# Tuning a nanobody against an LprI family protein

A phenylalanine projects from one helix of the target, a lysozyme inhibitor of the LprI family from Neisseriaceae. Along the same helix lie an aspartate, an arginine and glutamates, so a binder here meets both hydrophobic and charged surface. All the structures and binding outcomes that follow come from computation, and none has been measured.

Target sequence: MFALSLSAPARAYDVEIYVDPRCKGLEGIDLADCSFHLREKAEADMKKLYRRAKAYTARKRHLRESQKLWEKFAQYECASQSLSSYAAIDFSFCYVRKMQHREKEIRRMYLYGADE

Starting nanobody: QVQLQESGGGLVQPGGSLRLSCAASGSISSHNVMGWYRQTPGNQRELVATIFDNGFTLYADSLKGRFTISRENAENTVYLQMNSLKPEDTAIYYCKYDAWGGIFSFGGYWGQGTQVTVSS

The predicted pose of the binder on its target:
């Protein structure tokens, strides 16, 4: 069983990519579709969390500006892994992990006490 | 803010050909993936073919080389050439545009779909 399509062109160098467990065992176009779906879901979840944090926090401008900067950082960092033919797949998994970490930071900084 | 205009669907006999096109306009990212999905009643959309901004393509194995995806990056237009059509290819075909990771452009953008019907 292979995590990556055997029919894909050789990558720039032989580097294994991270594959989210929810997409484990998929190859080729099915892996691509799974990765896009996970990223889209994570983006939707982030948007929902951001709106909740914006409604709750007294630091609304701070939240907005930090999120703008975070987005540029995440996009740039995840895109720099795009030397392979599977750049969009790599980006999707990278961005999902970045969003998971950012969600924890948003909850800690802007929603502290909201669930109390 | 991306709008997708799909065209090229219709009714065709088994063995026939159709060419779908999808033009993306609006706030287009230089880093994107475009693709075609299809959906039959009672089923989830399935990714049929995808083309990356660097020209790399992926296809569903079930197509067995009958479909070809291509794009014209200068015009942000993607095409799906469908040959040797079979009744099981009957579906609504959706174009998808997916930008890499912008907060102000979260998720992908979908066309409204174009019907492809293959029947004798």
């Amino acid at each position: 069983m292979f995590a990556l399509s055997l029919s894909a062109p050789a990558r720039a160098y032989d580097v294994e990519i991270y594959v989210d467990p929810r997409c484990k065992g998929l190859e080729g176009i099915d892996l691509a579709d799974c990765s896009f779906h996970l990223r889209e879901k994570a983006e939707a979840d982030m948007k929902k969390l951001y709106r909740r944090a914006k409604a709750y926090t007294a630091r609304k401008r701070h939240l907005r500006e930090s999120q703008k900067l975070w987005e540029k950082f995440a996009q740039y960092e995840c895109a720099s892994q795009s030397l392979s033919s599977y750049a969009a797949i790599d980006f999707s998994f990278c961005y999902v992990r970045k969003m998971q970490h950012r969600e924890k930071e948003i909850r800690r900084m802007y929603l502290y006490g909201a669930d109390e | 803010q991306v709008q997708l205009q799909e065209s090229g669907g219709g009714l065709v006999q088994p063995g026939g050909s159709l060419r779908l096109s999808c033009a993306a306009s609006g706030s287009i990212s230089s880093h994107n993936v475009m693709g075609w999905y299809r959906q039959t009643p009672g089923n989830q959309r399935e990714l049929v073919a995808t083309i990356f901004d660097n020209g790399f393509t992926l296809y569903a194995d079930s197509l067995k080389g009958r479909f070809t995806i291509s794009r014209e990056n200068a015009e942000n237009t993607v095409y799906l050439q469908m040959n040797s059509l079979k009744p099981e290819d009957t579906a609504i075909y959706y174009c998808k545009y997916d930008a890499w990771g912008g907060i102000f452009s979260f998720g992908g953008y979908w066309g409204q779909g174009t019907q492809v019907t293959v029947s004798s």

Residues are numbered sequentially along each chain, not by an antibody scheme. Each step mutates the baseline, the best nanobody so far.

At the start, the binder's Val33 rests against that phenylalanine, Phe36, while framework Tyr37 hydrogen-bonds to target Asp33. CDR2 covers the target's Gly28, Ile29, Ser85, Tyr86 and Ala88. In CDR3, Lys96 and Asp98 form salt bridges with target Glu40 and Arg39, respectively.

## 1. F52Y and L58Q

Relative to the baseline, the F52Y and L58Q variant is predicted to bind worse. In CDR2, Phe52 lies against target Ala88, and Leu58 against target Gly28 and Ile29. Both mutations bring polar groups to nonpolar contacts, which may cost desolvation energy. The variant has no reliable placement, so its contacts cannot be read, and the baseline stays.

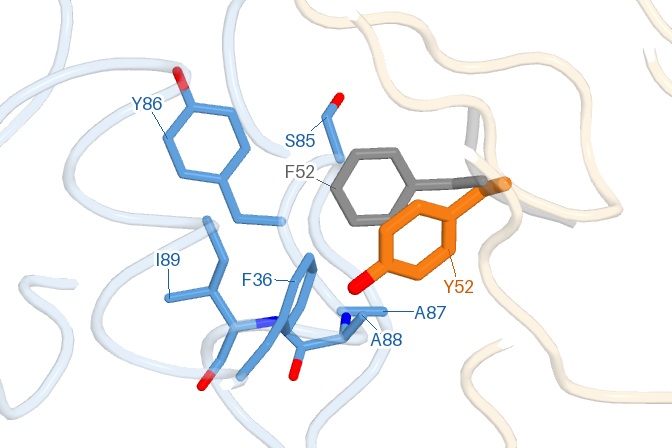
F52Y overlaid on the earlier pose near target Phe36, Ala88 and Ile89, with the old side chain gray, the new one orange and target residues blue. Dashes in these pictures mark polar contacts in a single prediction; only those that persist from model to model count as bonds in the text.

## 2. V33T, N54D and A99Y

In the model, V33T, N54D and A99Y together disfavor complex formation, and no dependable pose emerges. Threonine puts a hydroxyl where Val33 meets target Phe36. Aspartate adds charge near target Ser84 and Ser85, and tyrosine adds bulk where Ala99 only grazes target Arg39. Any of these could be responsible, and none is kept.

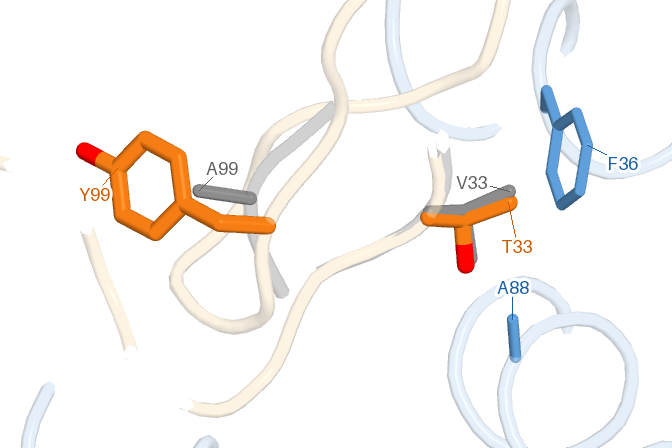
V33T and A99Y overlaid on the earlier pose, with target Phe36 and Ala88.

## 3. V33D, L58Y and W100L

With V33D, L58Y and W100L, the binder is predicted to grip the target far worse. A carboxylate is a poor partner for target Phe36, and tyrosine may crowd target Gly28 and Ile29. Leucine offers less surface than Trp100 to target Ala88 and Phe91. With no trustworthy pose these remain inferences, and the baseline stands.

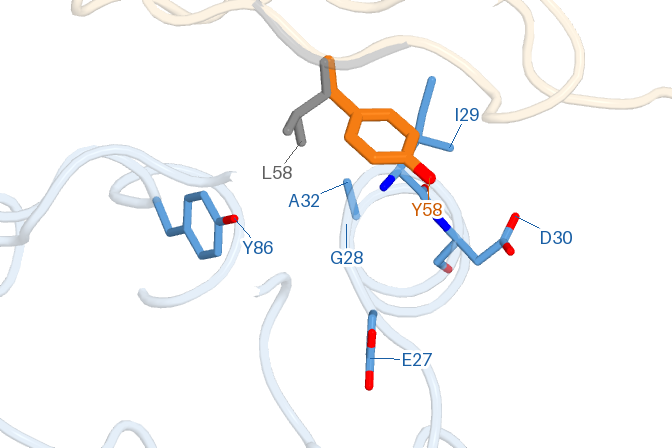
L58Y overlaid on the earlier pose, beside target Gly28, Ile29 and Tyr86.

## 4. G101M and G108S

G101M and G108S in the binder are expected to raise affinity greatly. In CDR3, Gly101 offered only a backbone hydrogen bond to target Tyr95, whereas Met101 lays a flexible, nonpolar side chain across target Gln75, Tyr76 and Ala79. Gly108 hardly reached target Glu40, but Ser108 hydrogen-bonds to it.

Other contacts adjust too. The binder's Thr50 meets target Ile29, Asn54 bonds to the backbone of target Ser85, and the Gly102 backbone bonds to target Gln75, while Ile103 loses its backbone bond to target Glu71. Both new side chains plausibly help, though their shares are unknown. This variant becomes the baseline.

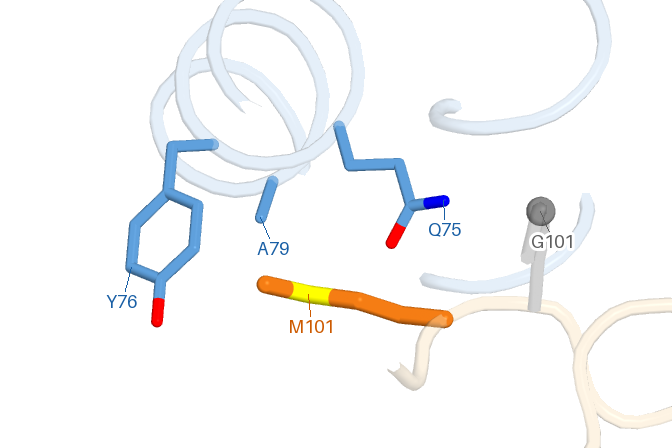
G101M against target Gln75, Tyr76 and Ala79, with the old binder overlaid on the new pose.

## 5. T50L and G102S

The predicted affinity conferred by T50L and G102S trails that of the baseline. Leu50 still touches target Ile29, but Ser102 gives up glycine's backbone hydrogen bond to target Gln75. The binder's Met101 also loses Gln75, and its Phe52 loses target Phe36. The larger side chains may nudge their neighbors out of place, and both are dropped.

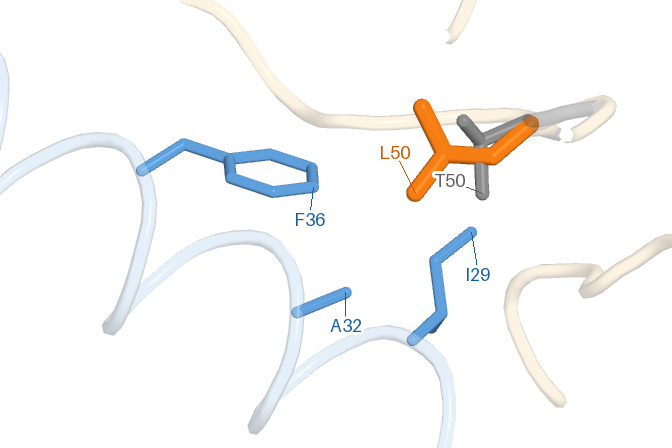
T50L beside target Ile29, Ala32 and Phe36.

## 6. L58I, K96Y and D98Q

Compared with the baseline, the variant carrying L58I, K96Y and D98Q is predicted to bind far worse. It removes the charges that pair with target Glu40 and Arg39, and moves the branch point of the side chain facing target Ile29. The model cannot settle on a pose, so the causes stay entangled. The baseline is retained.

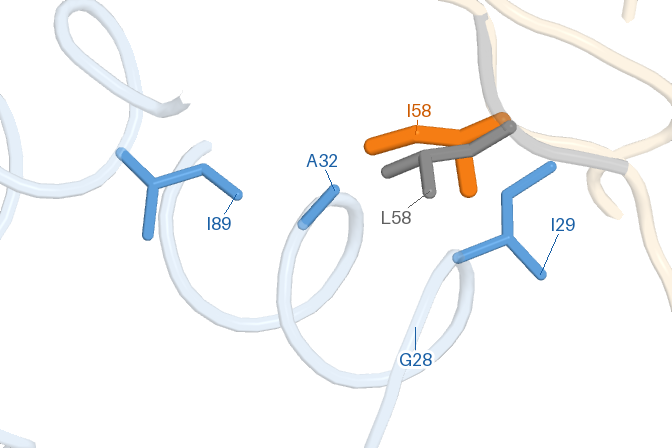
L58I overlaid on the earlier pose, near target Gly28, Ile29 and Ile89.

## 7. L58H and G102Y

L58H with G102Y is computed to disfavor complex formation strongly, leaving no credible pose. Histidine brings a polar ring to target Gly28 and Ile29. Tyrosine may restrict the backbone that lets Gly102 bond to target Gln75. Neither is carried forward.

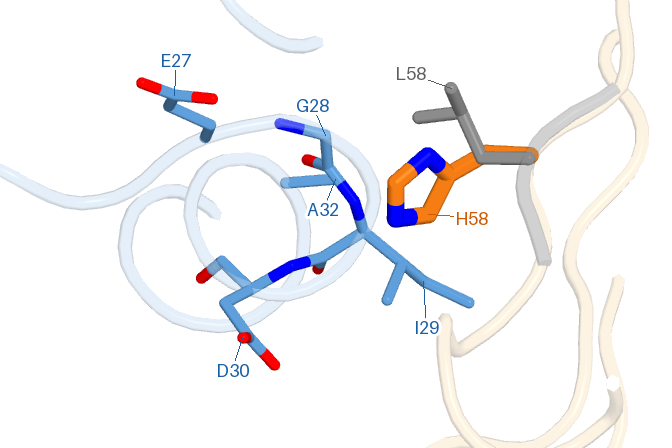
L58H overlaid on the earlier pose, with target Glu27 to Asp30 and Ala32.

## 8. F52L and F106R

With F52L and F106R, the modelled binder grips the target far worse. Phe52 had spanned target Phe36, Ala88 and Ile89, but Leu52 reaches only Ala87 and Ala88. Phe106 had nestled among target Glu43, Gln75, Phe91 and Tyr95, while Arg106 finds no lasting partner.

The pose shifts, moving the binder's Phe56 onto target Leu83 and Ser84 and pulling its Val33 off target Phe36. One or both aromatic rings seem to hold the binder in place, and both remain in the baseline.

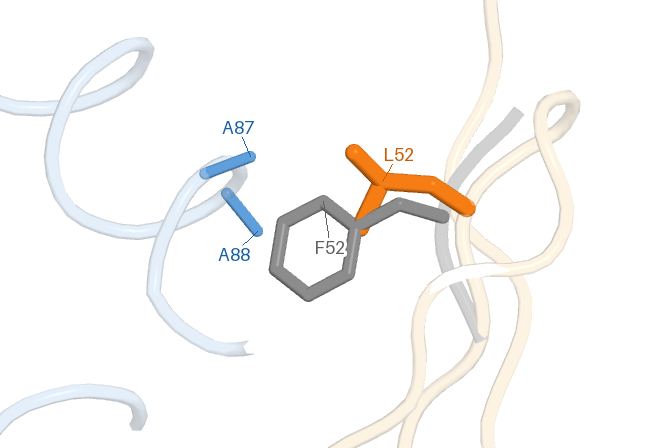
F52L near target Ala87 and Ala88, with the old binder overlaid on the new pose.

## 9. L58G and G102S

L58G and G102S are expected to lower affinity sharply, and the placement becomes uncertain. Glycine removes the side chain covering target Gly28 and Ile29, while serine again alters the residue bonded to target Gln75. G102S accompanied a milder loss in step 5, which casts suspicion on L58G without isolating it. The baseline holds.

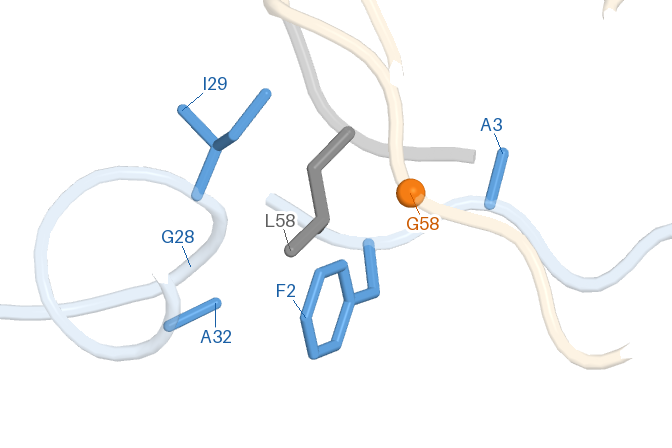
L58G with target Gly28, Ile29 and Ala32.

## 10. L58Y and W100F

The computed affinity with L58Y and W100F falls far below that of the baseline. Tyrosine again replaces the leucine against target Gly28 and Ile29, and a smaller ring replaces the tryptophan over target Ala87, Ala88 and Phe91. No reliable pose shows which matters more, and neither is adopted.

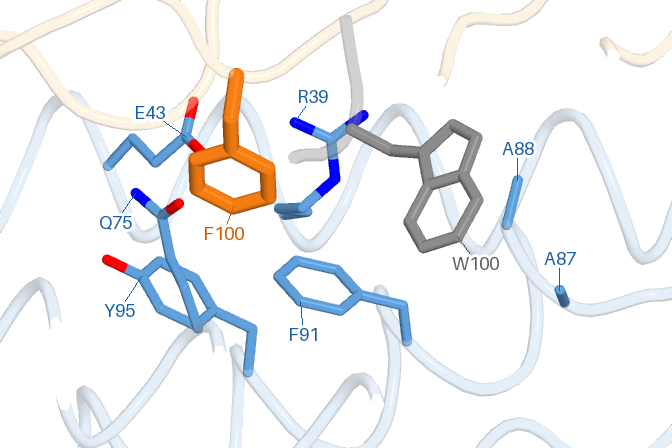
W100F overlaid on the earlier pose, near target Arg39, Ala87, Ala88 and Phe91.

## 11. F56K and D98Q

Relative to the baseline, the F56K and D98Q variant is predicted to bind better. Lys56 keeps phenylalanine's contacts with target Ser85 and Tyr86, presumably through its long aliphatic stem. Asp98 had paired with target Arg39 but also sat near the negative Glu40. Neutral Gln98 gives up both the attraction and the repulsion, and leans on target Phe36.

Target Arg39 gains a hydrogen bond from the binder's Ala99 backbone and a contact with Phe106, although Met101 slips off target Gln75. A salt bridge beside a like charge may be worth less than it looks. Both mutations enter the baseline.

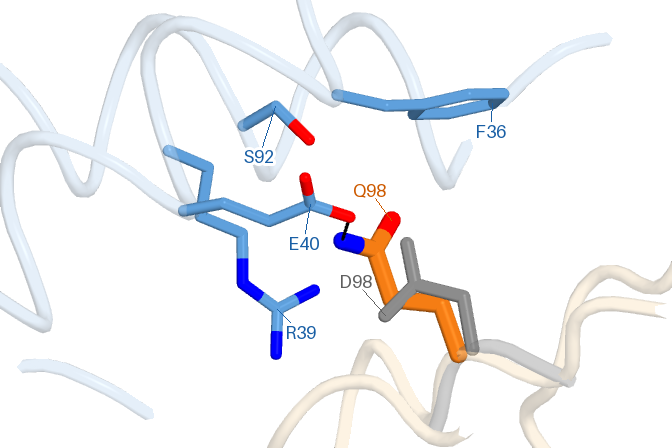
D98Q among target Phe36, Arg39, Glu40 and Ser92.

## 12. N54D, L58I and F106Y

N54D, L58I and F106Y are predicted to disfavor complex formation heavily. Aspartate cannot donate a hydrogen bond to the backbone of target Ser85 as asparagine can. Isoleucine reshapes the contact with target Gly28, Ile29 and Tyr86, and tyrosine adds a hydroxyl near target Phe91 and Tyr95. The pose is too uncertain to separate these effects, and the baseline stays.

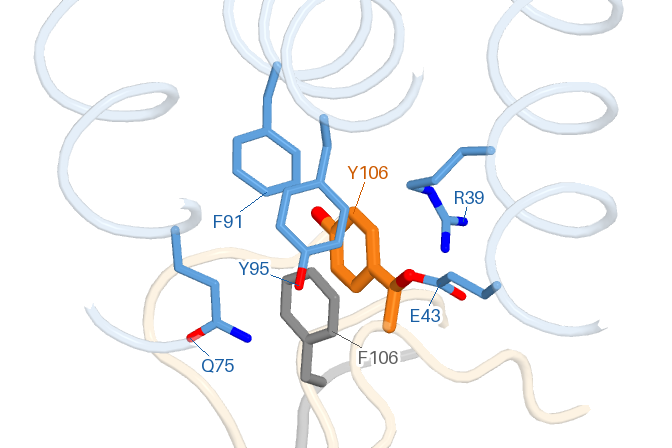
F106Y with target Arg39, Glu43, Gln75, Phe91 and Tyr95.

## 13. H31F and D53S

With H31F and D53S, the binder is expected to grip the target about the same. Neither position 31 in CDR1 nor position 53 in CDR2 holds a steady contact before or after, which probably explains the indifference. The baseline is unchanged.

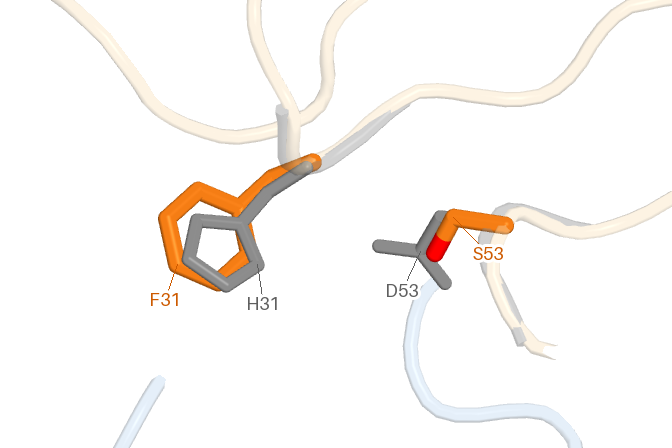
H31F and D53S, with no target residue close enough to draw.

## 14. T50V, I103L and S108D

T50V, I103L and S108D are expected to leave affinity roughly intact. Val50 preserves the contact with target Ile29, and position 103 stays peripheral. Asp108 trades serine's hydrogen bond to target Glu40 for a salt bridge with Arg39, but lies near the target's negative Glu40 and Glu43.

The binder's Gln98 gains a bond to target Arg39, while Ala99 loses its own and Tyr37 releases target Asp33. Gains and losses appear to cancel, and the set is not kept.

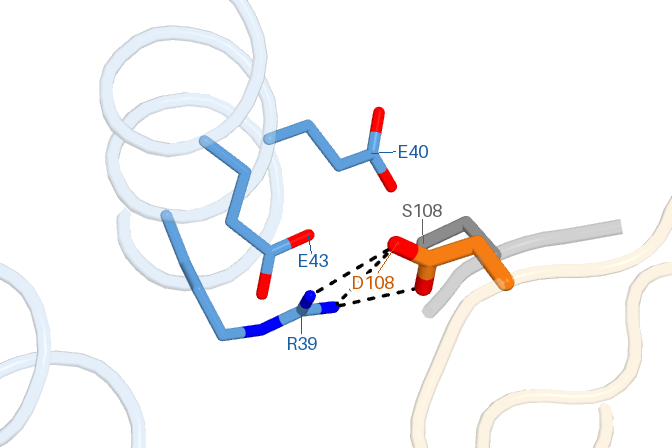
S108D beside target Arg39, Glu40 and Glu43.

## 15. H31F and S105G

The predicted affinity conferred by H31F and S105G about equals that of the baseline. Phe31 again has no steady partner, and neither serine nor glycine engages the target from position 105. The baseline carries on without them.

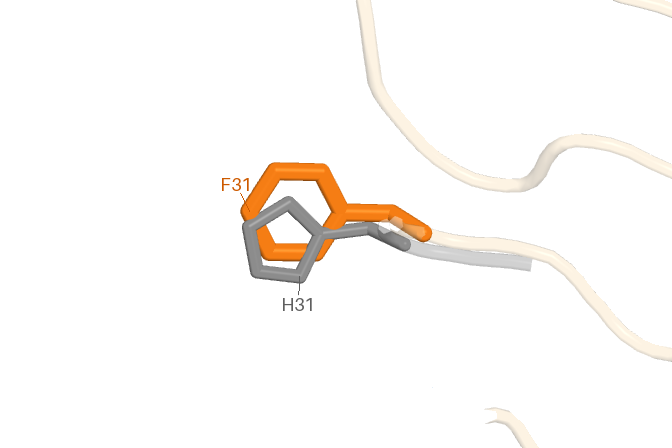
H31F, with no target residue within drawing range.

## 16. H31F and T57K

Against the baseline, the H31F and T57K variant is predicted to bind about the same. Phe31 remains unengaged, and Lys57 only brushes target Tyr86, as threonine did. The binder's Phe106 loses target Phe91 at no evident net cost. Neither mutation is retained.

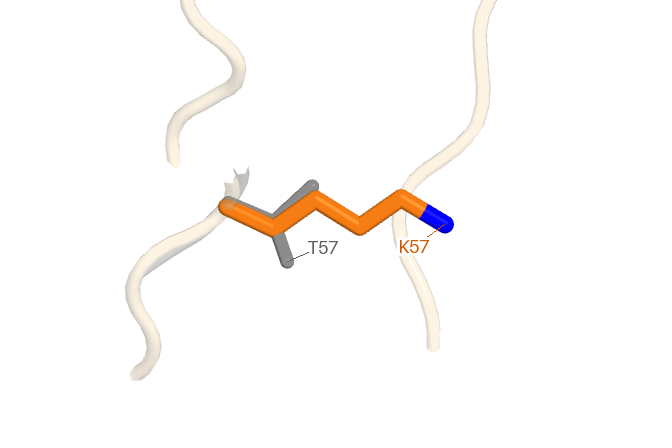
T57K, with no target residue near enough to show.

## 17. D53N, K56F and W100F

In the model, D53N, K56F and W100F strongly disfavor complex formation. Asn53 makes no steady contact, Phe56 still meets target Ser85 and Tyr86, and Phe100 still meets target Ala87, Ala88 and Phe91, so the direct contacts do not explain the drop.

Nearby, however, the binder's Phe52 and Leu58 both lose target Tyr86, and Asn54 loses its bond to target Ser85. CDR2 may be seated less well, despite a new backbone bond from Ile103 to target Gln75. The baseline stands.

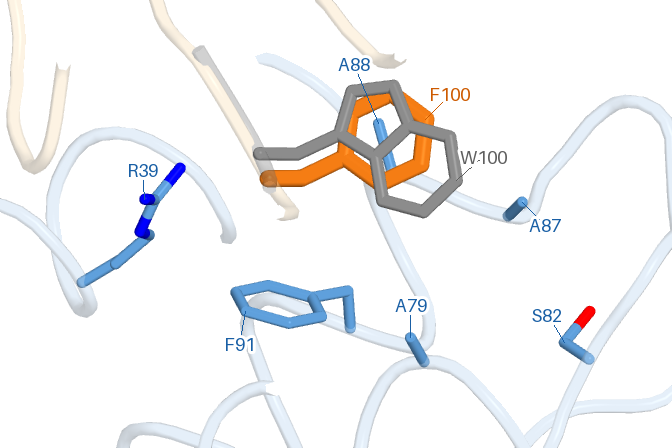
W100F near target Arg39, Ala87, Ala88 and Phe91.

## 18. N54D and K96G

With N54D and K96G, the binder's predicted grip is far worse. Asp54 loses the hydrogen bond to the backbone of target Ser85, and Gly96 abandons the salt bridge with target Glu40. The pose shifts: the binder's Val33 and Phe52 leave target Phe36, Leu47 moves onto it, and Tyr37 releases target Asp33. The lost polar links may help fix the binder's orientation, and both mutations are discarded.

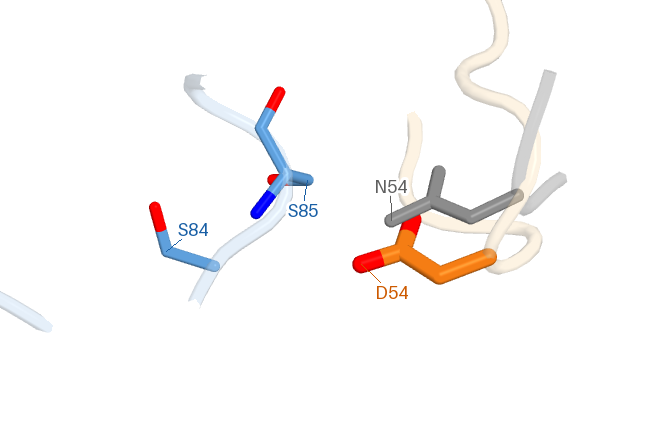
N54D beside target Ser84 and Ser85.

## 19. H31F, D53S and W100M

H31F, D53S and W100M are expected to raise affinity. Ser53 still makes no steady contact, but Phe31 now settles against target Ala79, Ser82, Ala87, Ala88 and Phe91. Met100 keeps tryptophan's contacts with target Ala88 and Phe91, gives up Ala87 and adds Arg39. The binder's Gln98 bonds to Arg39 as Ala99 and Phe106 release it, and Met101 regains target Gln75.

H31F and D53S were neutral in step 13, so W100M makes the difference in their presence. The slimmer methionine probably frees room for the Phe31 ring, although it is never tested alone. All three mutations are kept.

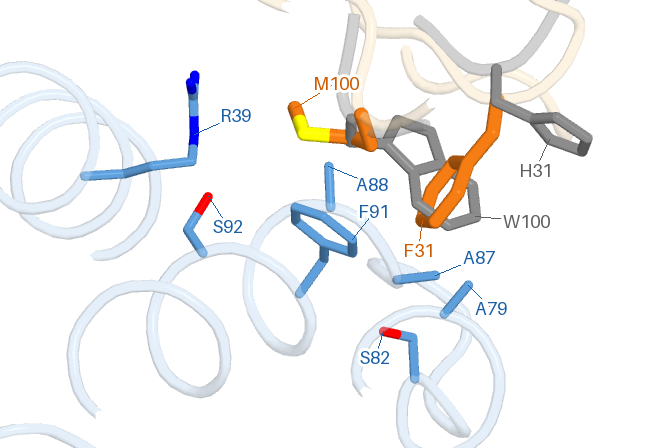
W100M and H31F among target Arg39, Ala79, Ser82, Ala87, Ala88 and Phe91.

## The resulting design

The best design overall comes from step 19 and carries H31F, D53S, F56K, D98Q, W100M, G101M and G108S. It is predicted to bind far better than the starting nanobody, with a confidently modelled interface.

Final nanobody: QVQLQESGGGLVQPGGSLRLSCAASGSISSFNVMGWYRQTPGNQRELVATIFSNGKTLYADSLKGRFTISRENAENTVYLQMNSLKPEDTAIYYCKYQAMMGIFSFGSYWGQGTQVTVSS

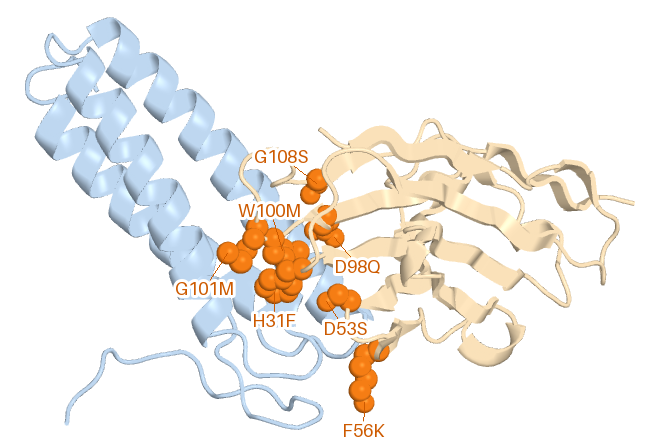
The whole final complex, with the target pale blue, the binder pale orange and side chains that differ from the start as orange spheres.

## What this target wants

The predictions favor broad nonpolar coverage. The binder's Val33 and Phe52 cover target Phe36, while Leu47, Thr50 and Leu58 gather around target Ile29. Phe31 paired with a flexible Met100 covers target Ala88 and Phe91. Met101 reaches target Tyr76 and Ala79, and aromatic Phe106 meets target Phe91 and Tyr95.

Around the target's Arg39 and Glu40, they favor a positive Lys96 with neutral hydrogen-bonding partners, Gln98 and Ser108. The best design also keeps Tyr37 bonded to target Asp33, Asn54 to the backbone of target Ser85, and Gly102 to target Gln75, with Lys56 lying along target Tyr86.

The changes to avoid are replacing the binder's Leu58, Phe52, Lys96, Gly102 or Phe106, making position 33 polar, and putting aspartate at 54 or phenylalanine or leucine at 100. Every variant with such a change has lower predicted affinity, though always in company with other mutations. An added negative charge beside target Glu40 brings no net predicted gain, and side chains that stay clear of the target seem to offer little until a neighbor lets them reach it.